# Designing a minibinder against SecB

The target is the preprotein translocase subunit SecB from Lentilactobacillus, possibly a single domain of it. Every structure and every outcome below is computed from modelled complexes of target and binder; none is measured.

Target sequence: MAKESAFKFSDPELLSLNFKKNEEFKKDKENKPEKIQIKATVEEFPGSRKKFYLSLQVIIDNDGPYIINLVMRSLFDTTDVTDSSQINNFLKVNAPALIFSYIRPFLAYLTSQSGNGTLHLPFYNFLDSDKQLNISHNTGSDPE

Starting binder, 64 residues: MSEEEKQKIISIIQESMGADGVNDVSEEEAREIMKEIEAEGPVTPLQLLMKLYRKLIKKYLGYN

The two are predicted to dock like this:
């Protein structure tokens, strides 16, 4: 279908990374739930209504071995999208999922270098309305 | 880049792709794409990982 080729995205850019060992971590804890907080921010690219920065913030601050706050961003280009009704859903679901999928191998590599075990992020379903996925425009711009 | 480091990259790729539902990425395929990336210019291990992942995600999930 032509619509699969209509969405383009840039190589993801790491905007910020706060990473440290959780000194309170105890390996005896089994079956611990991973608390992962995810926040997505969409911002129009200056001078275009067809290009959007999507930033995904991933926060891990639980009883696991690492405390992480990371933001990764890509530029999404919708210039060739013929059905504009698909753009909003793409930015709410597909784009965050894509960025999250890039964060996964990045964190795996980073943690593999730490000497404290490798963290593999689980699958995350961005279609689930019960998840607390906050998508908002960048607050640095007030014109809404 | 050492063989040990390349093997670590391949392991991470396979695990990460598996988490996205793609379980059929072979070591041979990953190595072929790594050669393509290295031929484009020098890369750090992290750059190689992320470029390899991008190519595989595009191929298996149909994104541009």
């Amino acid at each position: 279908m032509a619509k699969e080729s209509a969405f383009k995205f840039s190589d993801p850019e790491l905007l910020s990374l706060n990473f440290k060992k959780n000194e309170e971590f105890k390996k005896d804890k089994e079956n611990k739930p991973e608390k992962i907080q995810i926040k997505a921010t969409v911002e129009e690219f200056p001078g275009s209504r067809k290009k959007f920065y999507l930033s995904l913030q991933v926060i891990i601050d639980n009883d696991g071995p690492y405390i992480i706050n990371l933001v990764m961003r890509s530029l999404f280009d919708t210039t060739d999208v013929t059905d504009s009704s698909q753009i909003n859903n793409f930015l709410k679901v597909n784009a965050p999922a894509l960025i999250f999928s890039y964060i996964r191998p990045f964190l795996a590599y980073l943690t593999s270098q730490s000497g404290n075990g490798t963290l593999h992020l689980p699958f995350y379903n961005f279609l689930d309305s019960d998840k607390q996925l906050n998508i908002s425009h960048n607050t640095g711009s007030d014109p809404e | 880049m050492s063989e040990e480091e390349k093997q670590k990259i391949i392991s991470i790729i396979q695990e990460s792709m598996g988490a996205d539902g793609v379980n059929d990425v072979s070591e041979e395929e990953a190595r072929e794409i790594m050669k393509e990336i290295e031929a484009e210019g020098p890369v750090t291990p992290l750059q190689l990982l992320m470029k390899l992942y991008r190519k595989l995600i595009k191929k298996y999930l149909g994104y541009n």

## Leu46 to Met with Leu49 to Val

The first mutant changes Leu46 to Met and Leu49 to Val, both in the binder's third helix, and is superior to the starting design by the score. Leu46 lies against the target's Phe106 and Tyr109; Met46 keeps both and adds Leu110. Val49 keeps Leu49's contacts with Pro105 and Tyr109. Both edits preserve a nonpolar surface, which probably suits this greasy helical patch, though their effects can't be separated. Both are carried forward.

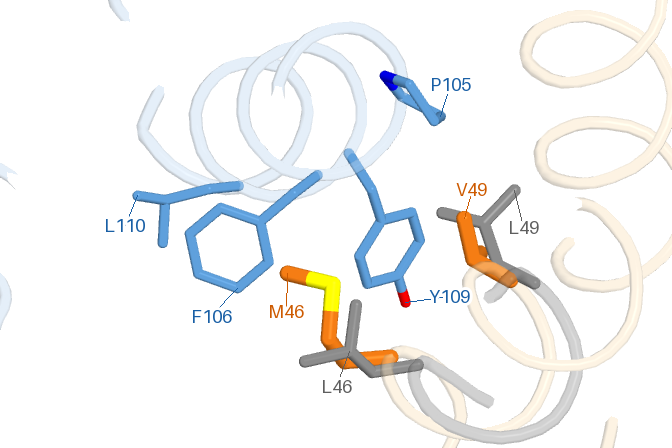
Leu46 to Met and Leu49 to Val, with the old side chains in gray, the new ones in orange and the target's Pro105, Phe106, Tyr109 and Leu110 in blue. Each close-up shows one of several predicted models, with close polar atoms joined by dashes; the discussion ignores those that don't recur across predictions.

## Met46 to Ala

This mutant changes Met46 to Ala, and the modelled interaction gets much weaker than in the best design so far. Met46 touches the target's Phe106, Tyr109 and Leu110, while Ala46 keeps only Tyr109. With no other edit present, the loss belongs to this position, probably because alanine is too short to fill the space. Met46 stays.

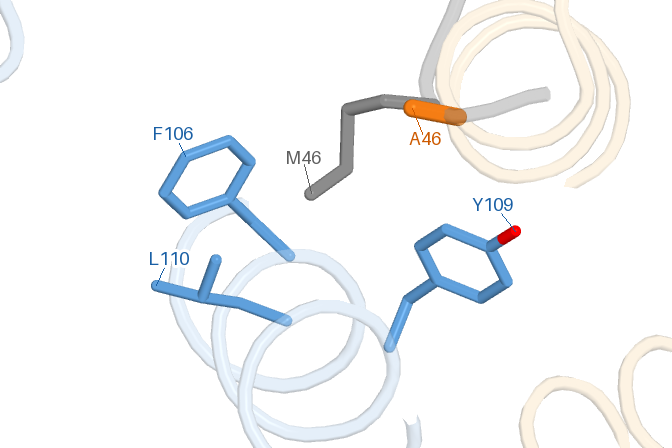
Met46 to Ala, near the target's Phe106, Tyr109 and Leu110.

## Met46 to Asp with Asn64 to Asp

Here Met46 becomes Asp and Asn64, at the binder's C-terminal end, also becomes Asp; the predicted effect is strongly negative. Asp46 retains only Tyr109 of the target, and a charge is likely a poor match for that nonpolar patch. Asp64 loses Asn64's packing on the target's Lys8 and its backbone-to-backbone hydrogen bond with Phe9. The pair can't be untangled, and neither edit is kept.

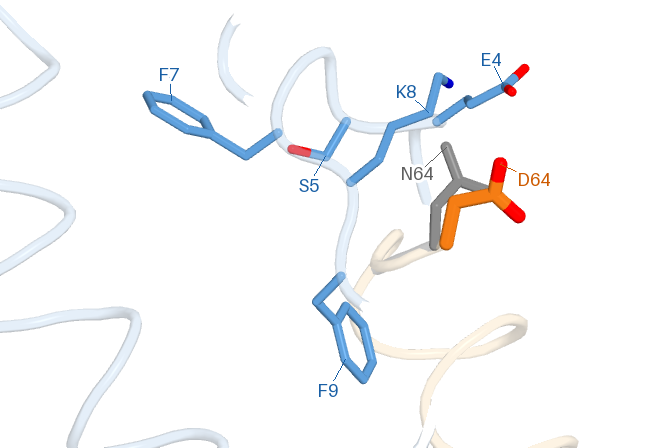
Asn64 to Asp, near the target's Glu4, Ser5, Phe7, Lys8 and Phe9.

## Lys8 to Glu with Val49 to Ala

This mutant changes Lys8, in the first helix, to Glu, and Val49 to Ala. It is far inferior to the best design so far by the score. Glu8 gains a hydrogen bond to the target's Ser112, where Lys8 has only slight contact. Ala49, however, loses Val49's steady contacts with Pro105 and Tyr109, perhaps because it is too small. The new hydrogen bond does not rescue the pair, and both edits are dropped.

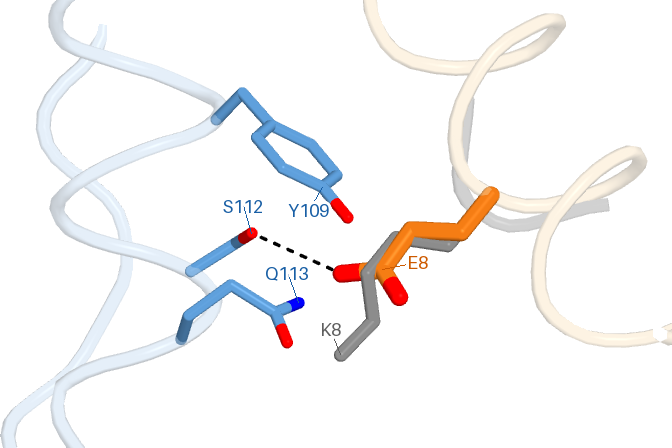
Lys8 to Glu, near the target's Tyr109, Ser112 and Gln113.

## Glu5 to Tyr with Arg54 to Ile

With Glu5 in the first helix changed to Tyr and Arg54 in the third to Ile, the mutant is expected to have reduced affinity. Tyr5 loses Glu5's hydrogen bond to the target's Tyr109. Ile54 still rests against Phe9, Asp11 and Tyr102, but it has no charge to pair with Asp11 and cannot hydrogen-bond to the backbone of Phe9. Those polar losses plausibly outweigh new contacts elsewhere. The best design so far is unchanged.

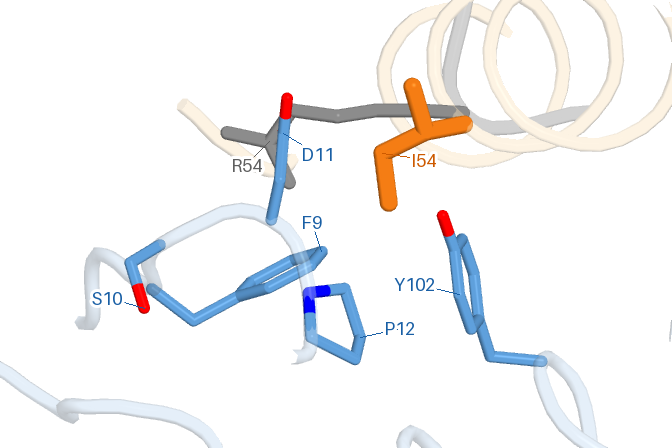
Arg54 to Ile, near the target's Phe9, Ser10, Asp11, Pro12 and Tyr102.

## Glu5 to Leu with Ile12 to Phe

This mutant changes Glu5 to Leu and Ile12, further along the first helix, to Phe, and its modelled interaction is much weaker. Glu5 hydrogen-bonds to the target's Tyr109, and Ile12 sits against Pro105, Ala108 and Tyr109. The model doesn't settle on a reliable placement for the mutant, so its contacts can't explain the result. Neither edit is kept.

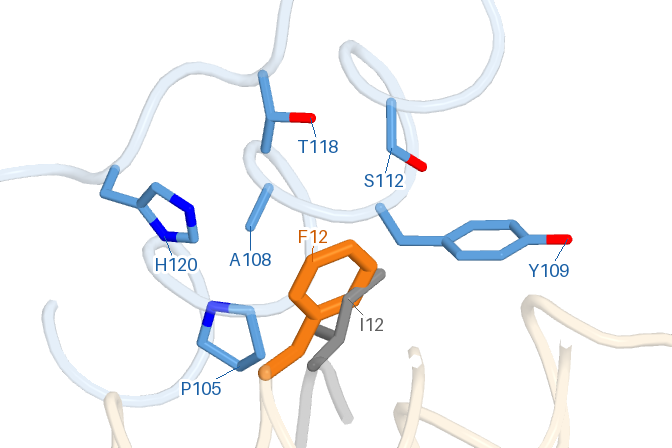
Ile12 to Phe, near the target's Pro105, Ala108, Tyr109, Ser112, Thr118 and His120.

## Glu5 to Val with Ile12 to Lys

Glu5 to Val and Ile12 to Lys together give a strongly negative predicted effect. Again the placement is unreliable, so there are no new contacts to interpret. A charged Lys12 is likely to suit the nonpolar surroundings of Ile12 poorly, but the loss of Glu5 may contribute as well. Glu5 and Ile12 both stay.

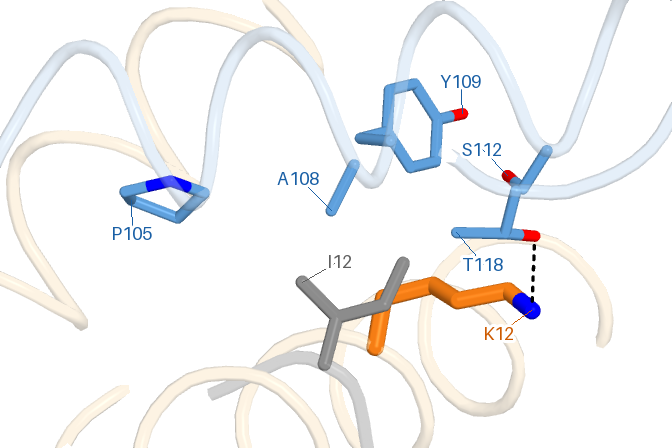
Ile12 to Lys, near the target's Pro105, Ala108, Tyr109, Ser112 and Thr118.

## Lys6 to Tyr with Gly18 to Ala

This mutant changes Lys6 to Tyr and Gly18 to Ala, both in the first helix, and is superior by the score. Neither new side chain has a steady target contact; Gly18 only grazes the target's Phe123 beforehand. The interface therefore doesn't explain the gain. Alanine generally favors a helix more than glycine does, which may help the binder itself. Both edits are carried forward.

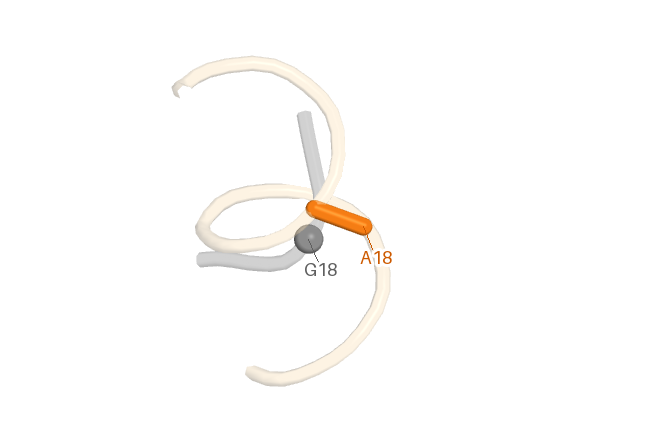
Gly18 to Ala, with no target residue close enough to be drawn.

## Ala19 to Ser with Ile57 to Val

Changing Ala19, late in the first helix, to Ser and Ile57, in the third, to Val is expected to reduce affinity. Ser19 still lies against the target's Arg104. Val57 keeps slight contact with Leu98 and Tyr102 but loses Ser101, perhaps because it is smaller than Ile57. That is a small change, and the contacts only partly account for the result. Neither edit is kept.

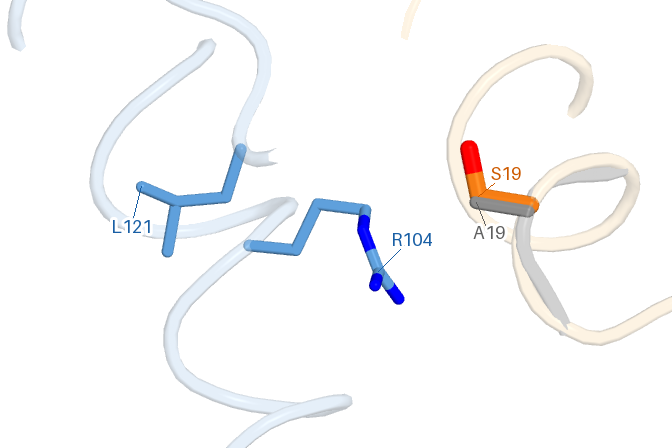
Ala19 to Ser, near the target's Arg104 and Leu121.

## Ala19 to Asp

This mutant changes only Ala19, to Asp, and is far inferior to the best design so far by the score. Asp19 keeps the contact with the target's Arg104 and even adds a salt bridge to it. Opposite charges should attract, so the visible contacts don't explain the loss. Ala19 stays, and the result warns against judging an edit by one attractive contact.

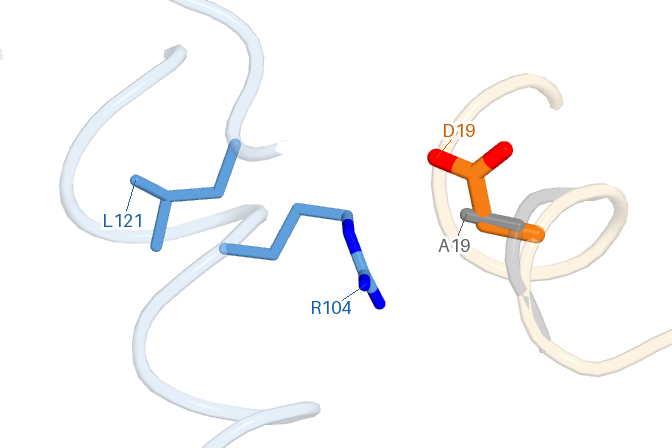
Ala19 to Asp, near the target's Arg104 and Leu121.

## Asp20 to Glu

Asp20, next along the same helix, becomes Glu, and the modelled interaction gets stronger. Both side chains form a salt bridge with the target's Arg104, but Glu20 also packs against Ser101. The likely benefit is extra reach with the same charge. Glu20 is carried forward.

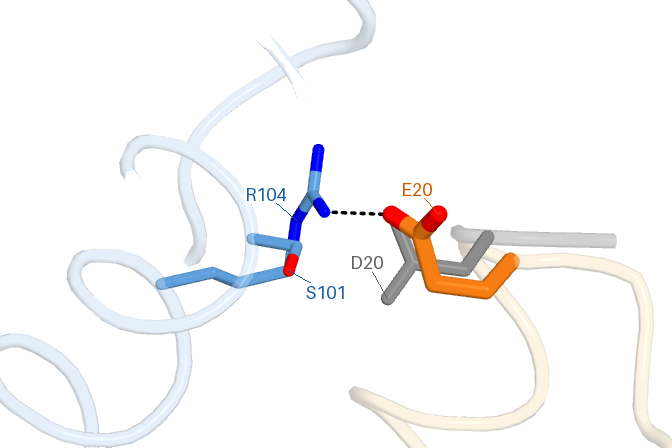
Asp20 to Glu, near the target's Ser101 and Arg104.

## Glu5 to Tyr with Val49 to Thr

This mutant changes Glu5 to Tyr and Val49 to Thr, and the predicted effect is negative. Tyr5 still packs on the target's Tyr109 but loses Glu5's hydrogen bond to it. Thr49 has only slight contact with Pro105 and Tyr109, where Val49 sits firmly; its added polarity probably fits less well there. The edits are not separated, and neither is kept.

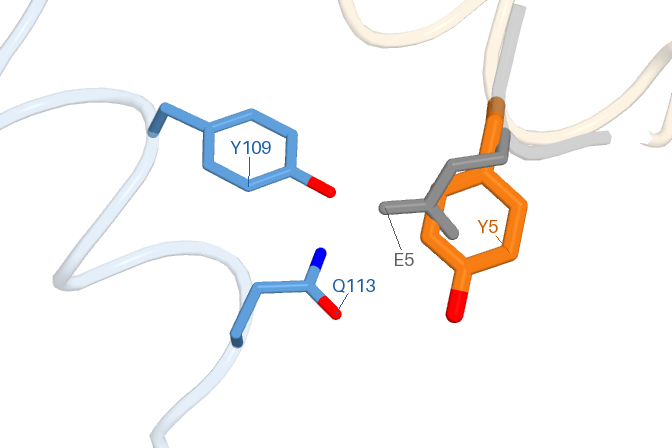
Glu5 to Tyr, near the target's Tyr109 and Gln113.

## Tyr53 to Lys with Ile57 to Met

With Tyr53 changed to Lys and Ile57 to Met, both in the third helix, the mutant is expected to have enhanced affinity. Lys53 keeps Tyr53's hydrogen bond to the backbone of the target's Ser101 and its packing on Ser101, Tyr102 and Pro105, but loses a second hydrogen bond to Ser101. Met57 makes only light contact. Nearby, Met50 gains Met72, while Glu20 loses its salt bridge with Arg104. These mixed changes don't clearly explain the gain. Both edits are carried forward.

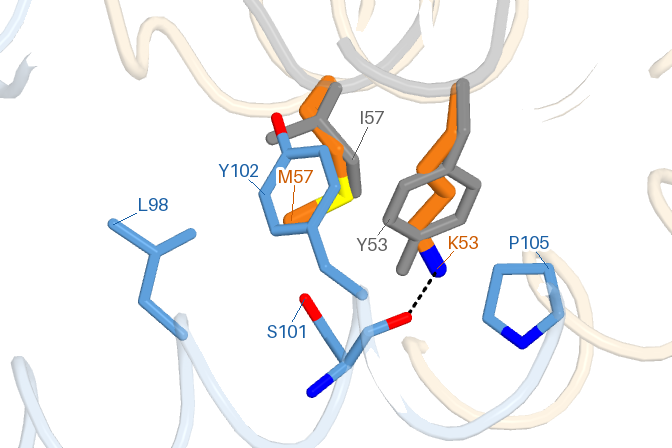
Tyr53 to Lys and Ile57 to Met, near the target's Leu98, Ser101, Tyr102 and Pro105.

## Ile12 to Leu with Tyr63 to Thr

This mutant changes Ile12 to Leu and Tyr63, in the C-terminal loop, to Thr, and scores about level with the best design so far. Leu12 keeps all of Ile12's contacts with the target's Pro105, Ala108 and Tyr109, as expected of a similar nonpolar side chain. Thr63 keeps Phe9 but loses Ser5 and Leu98. With no gain, the best design stays as it is.

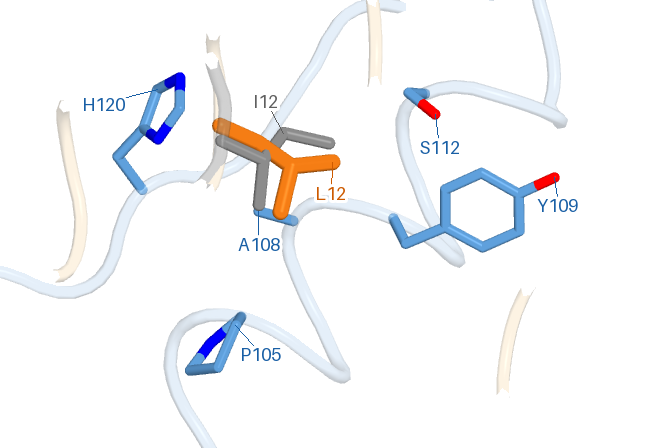
Ile12 to Leu, near the target's Pro105, Ala108, Tyr109, Ser112 and His120.

## Ser16 to Pro with Glu20 to Asp

Ser16 to Pro and Glu20 to Asp, both in the first helix, make the modelled interaction much weaker. Ser16 rests on the target's Pro105, and Pro16 has no steady contact. Residue 20 only grazes Ser101 before and after. Proline commonly disrupts helices, so it may disturb this one, but the pair leaves that unproven. Ser16 and Glu20 stay.

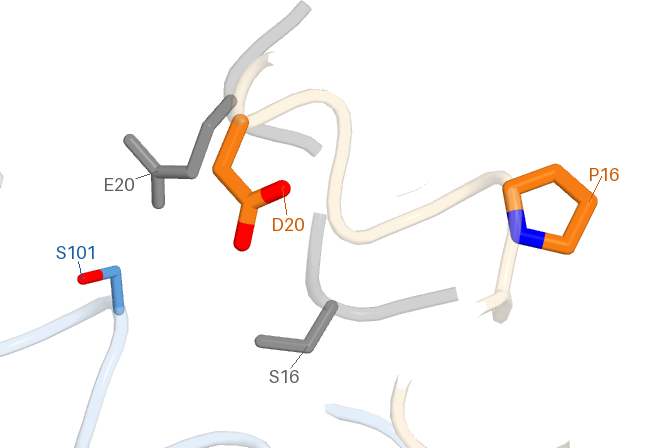
Ser16 to Pro and Glu20 to Asp, with the old binder laid onto the new pose, near the target's Ser101.

## Arg54 to Glu

This mutant changes only Arg54, to Glu, and the predicted effect is strongly negative. Arg54 forms a salt bridge with the target's Asp11, hydrogen-bonds to the backbone of Phe9 and Ser10, and packs on Phe9, Asp11 and Tyr102. Glu54 keeps only Asp11, now a neighbor of like charge, and repulsion is the probable reason for the loss. Arg54 stays.

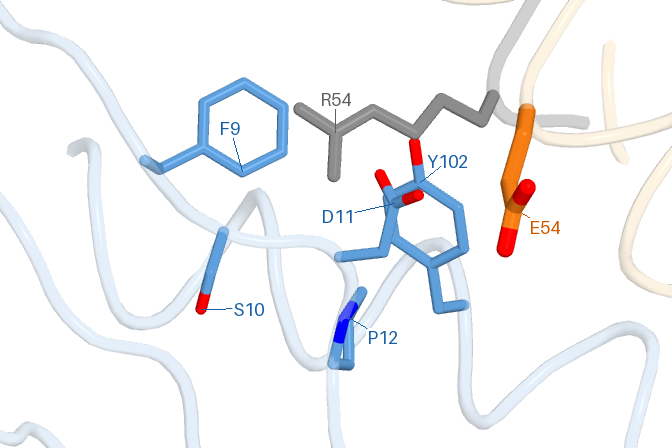
Arg54 to Glu, near the target's Phe9, Ser10, Asp11, Pro12 and Tyr102.

## Arg54 to Tyr with Gly62 to His

This mutant changes Arg54 to Tyr and Gly62, in the C-terminal loop, to His, and is far inferior by the score. Tyr54 packs widely, adding the target's Ser10 and Pro12, and His62 gains Ala2 and Glu4. Yet Tyr54 has no positive charge for Asp11, a plausible cost that the added packing doesn't offset. Neither edit is kept.

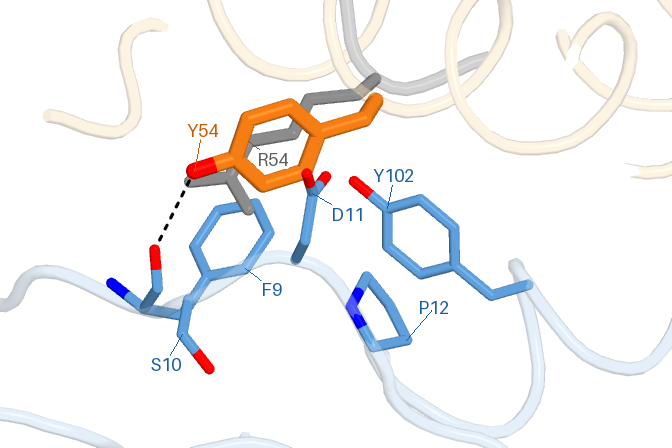
Arg54 to Tyr, near the target's Phe9, Ser10, Asp11, Pro12 and Tyr102.

## Arg54 to Lys with Tyr63 to Phe

Changing Arg54 to Lys and Tyr63 to Phe is expected to reduce affinity. Lys54 keeps the salt bridge with the target's Asp11 and the contact with Tyr102, but loses the hydrogen bonds to the backbone of Phe9 and Ser10. Phe63 keeps Phe9 and Leu98 but loses Ser5. Charge alone apparently doesn't replace everything arginine does, though Phe63 may share the blame. Neither edit is kept.

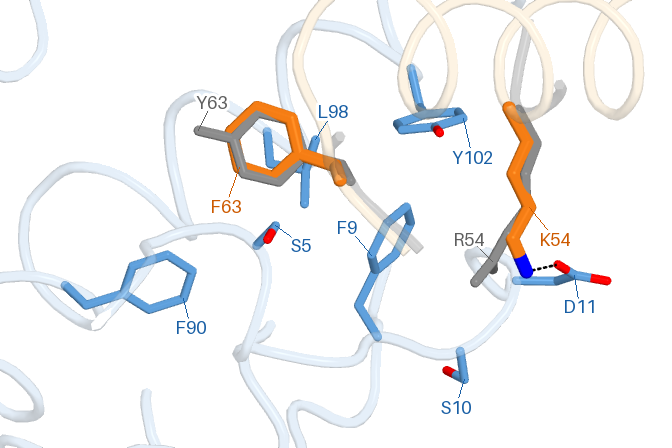
Arg54 to Lys and Tyr63 to Phe, near the target's Ser5, Phe9, Ser10, Asp11, Phe90, Leu98 and Tyr102.

## The overall best design

The overall best is the mutant that introduces Lys53 and Met57. It also carries Tyr6, Ala18, Glu20, Met46 and Val49, and is far superior to the starting design by the score.

Final binder: MSEEEYQKIISIIQESMAAEGVNDVSEEEAREIMKEIEAEGPVTPMQLVMKLKRKLMKKYLGYN

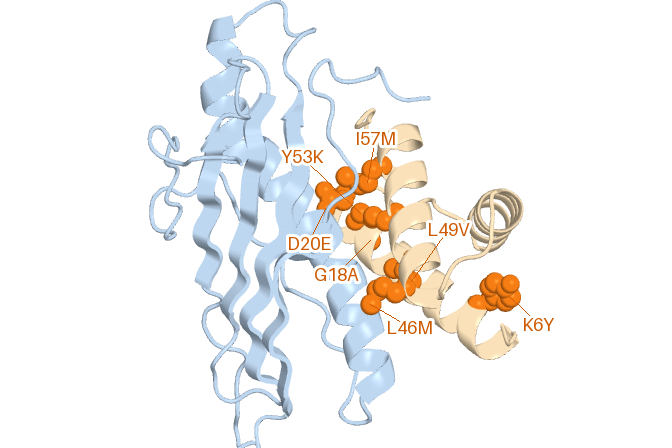
The whole final complex, with the target in pale blue, the binder in pale orange and the side chains that differ from the start as orange spheres.

## What SecB wants from a binder

The predictions favor a nonpolar face against the target's Pro105, Phe106, Ala108, Tyr109 and Leu110. Position 46 needs a long nonpolar side chain: methionine serves, and alanine alone is costly. Val49 and Ile12 fit the same surface. Leucine at 12 seems tolerated, while the alternatives at 49 and the lysine and phenylalanine at 12 fail only in paired edits, so their own costs are uncertain.

Position 54 favors arginine, which combines positive charge near the target's Asp11 with hydrogen bonds to its N-terminal loop. Glutamate there is clearly unfavorable by itself, and no other replacement tried helps. Glu5 is also best left alone, although every test of it includes a second edit.

Near the target's Arg104, glutamate beats aspartate at position 20 when tested alone, but its salt bridge is absent from the final model. A negative charge at neighboring position 19 is strongly disfavored, so alanine is the safer choice. Lysine at 53 is compatible with the target's Ser101, Tyr102 and Pro105, though its gain is shared with Met57. Above all, avoid shrinking or charging the nonpolar face, and don't count on a single new polar contact to pay for what an edit removes.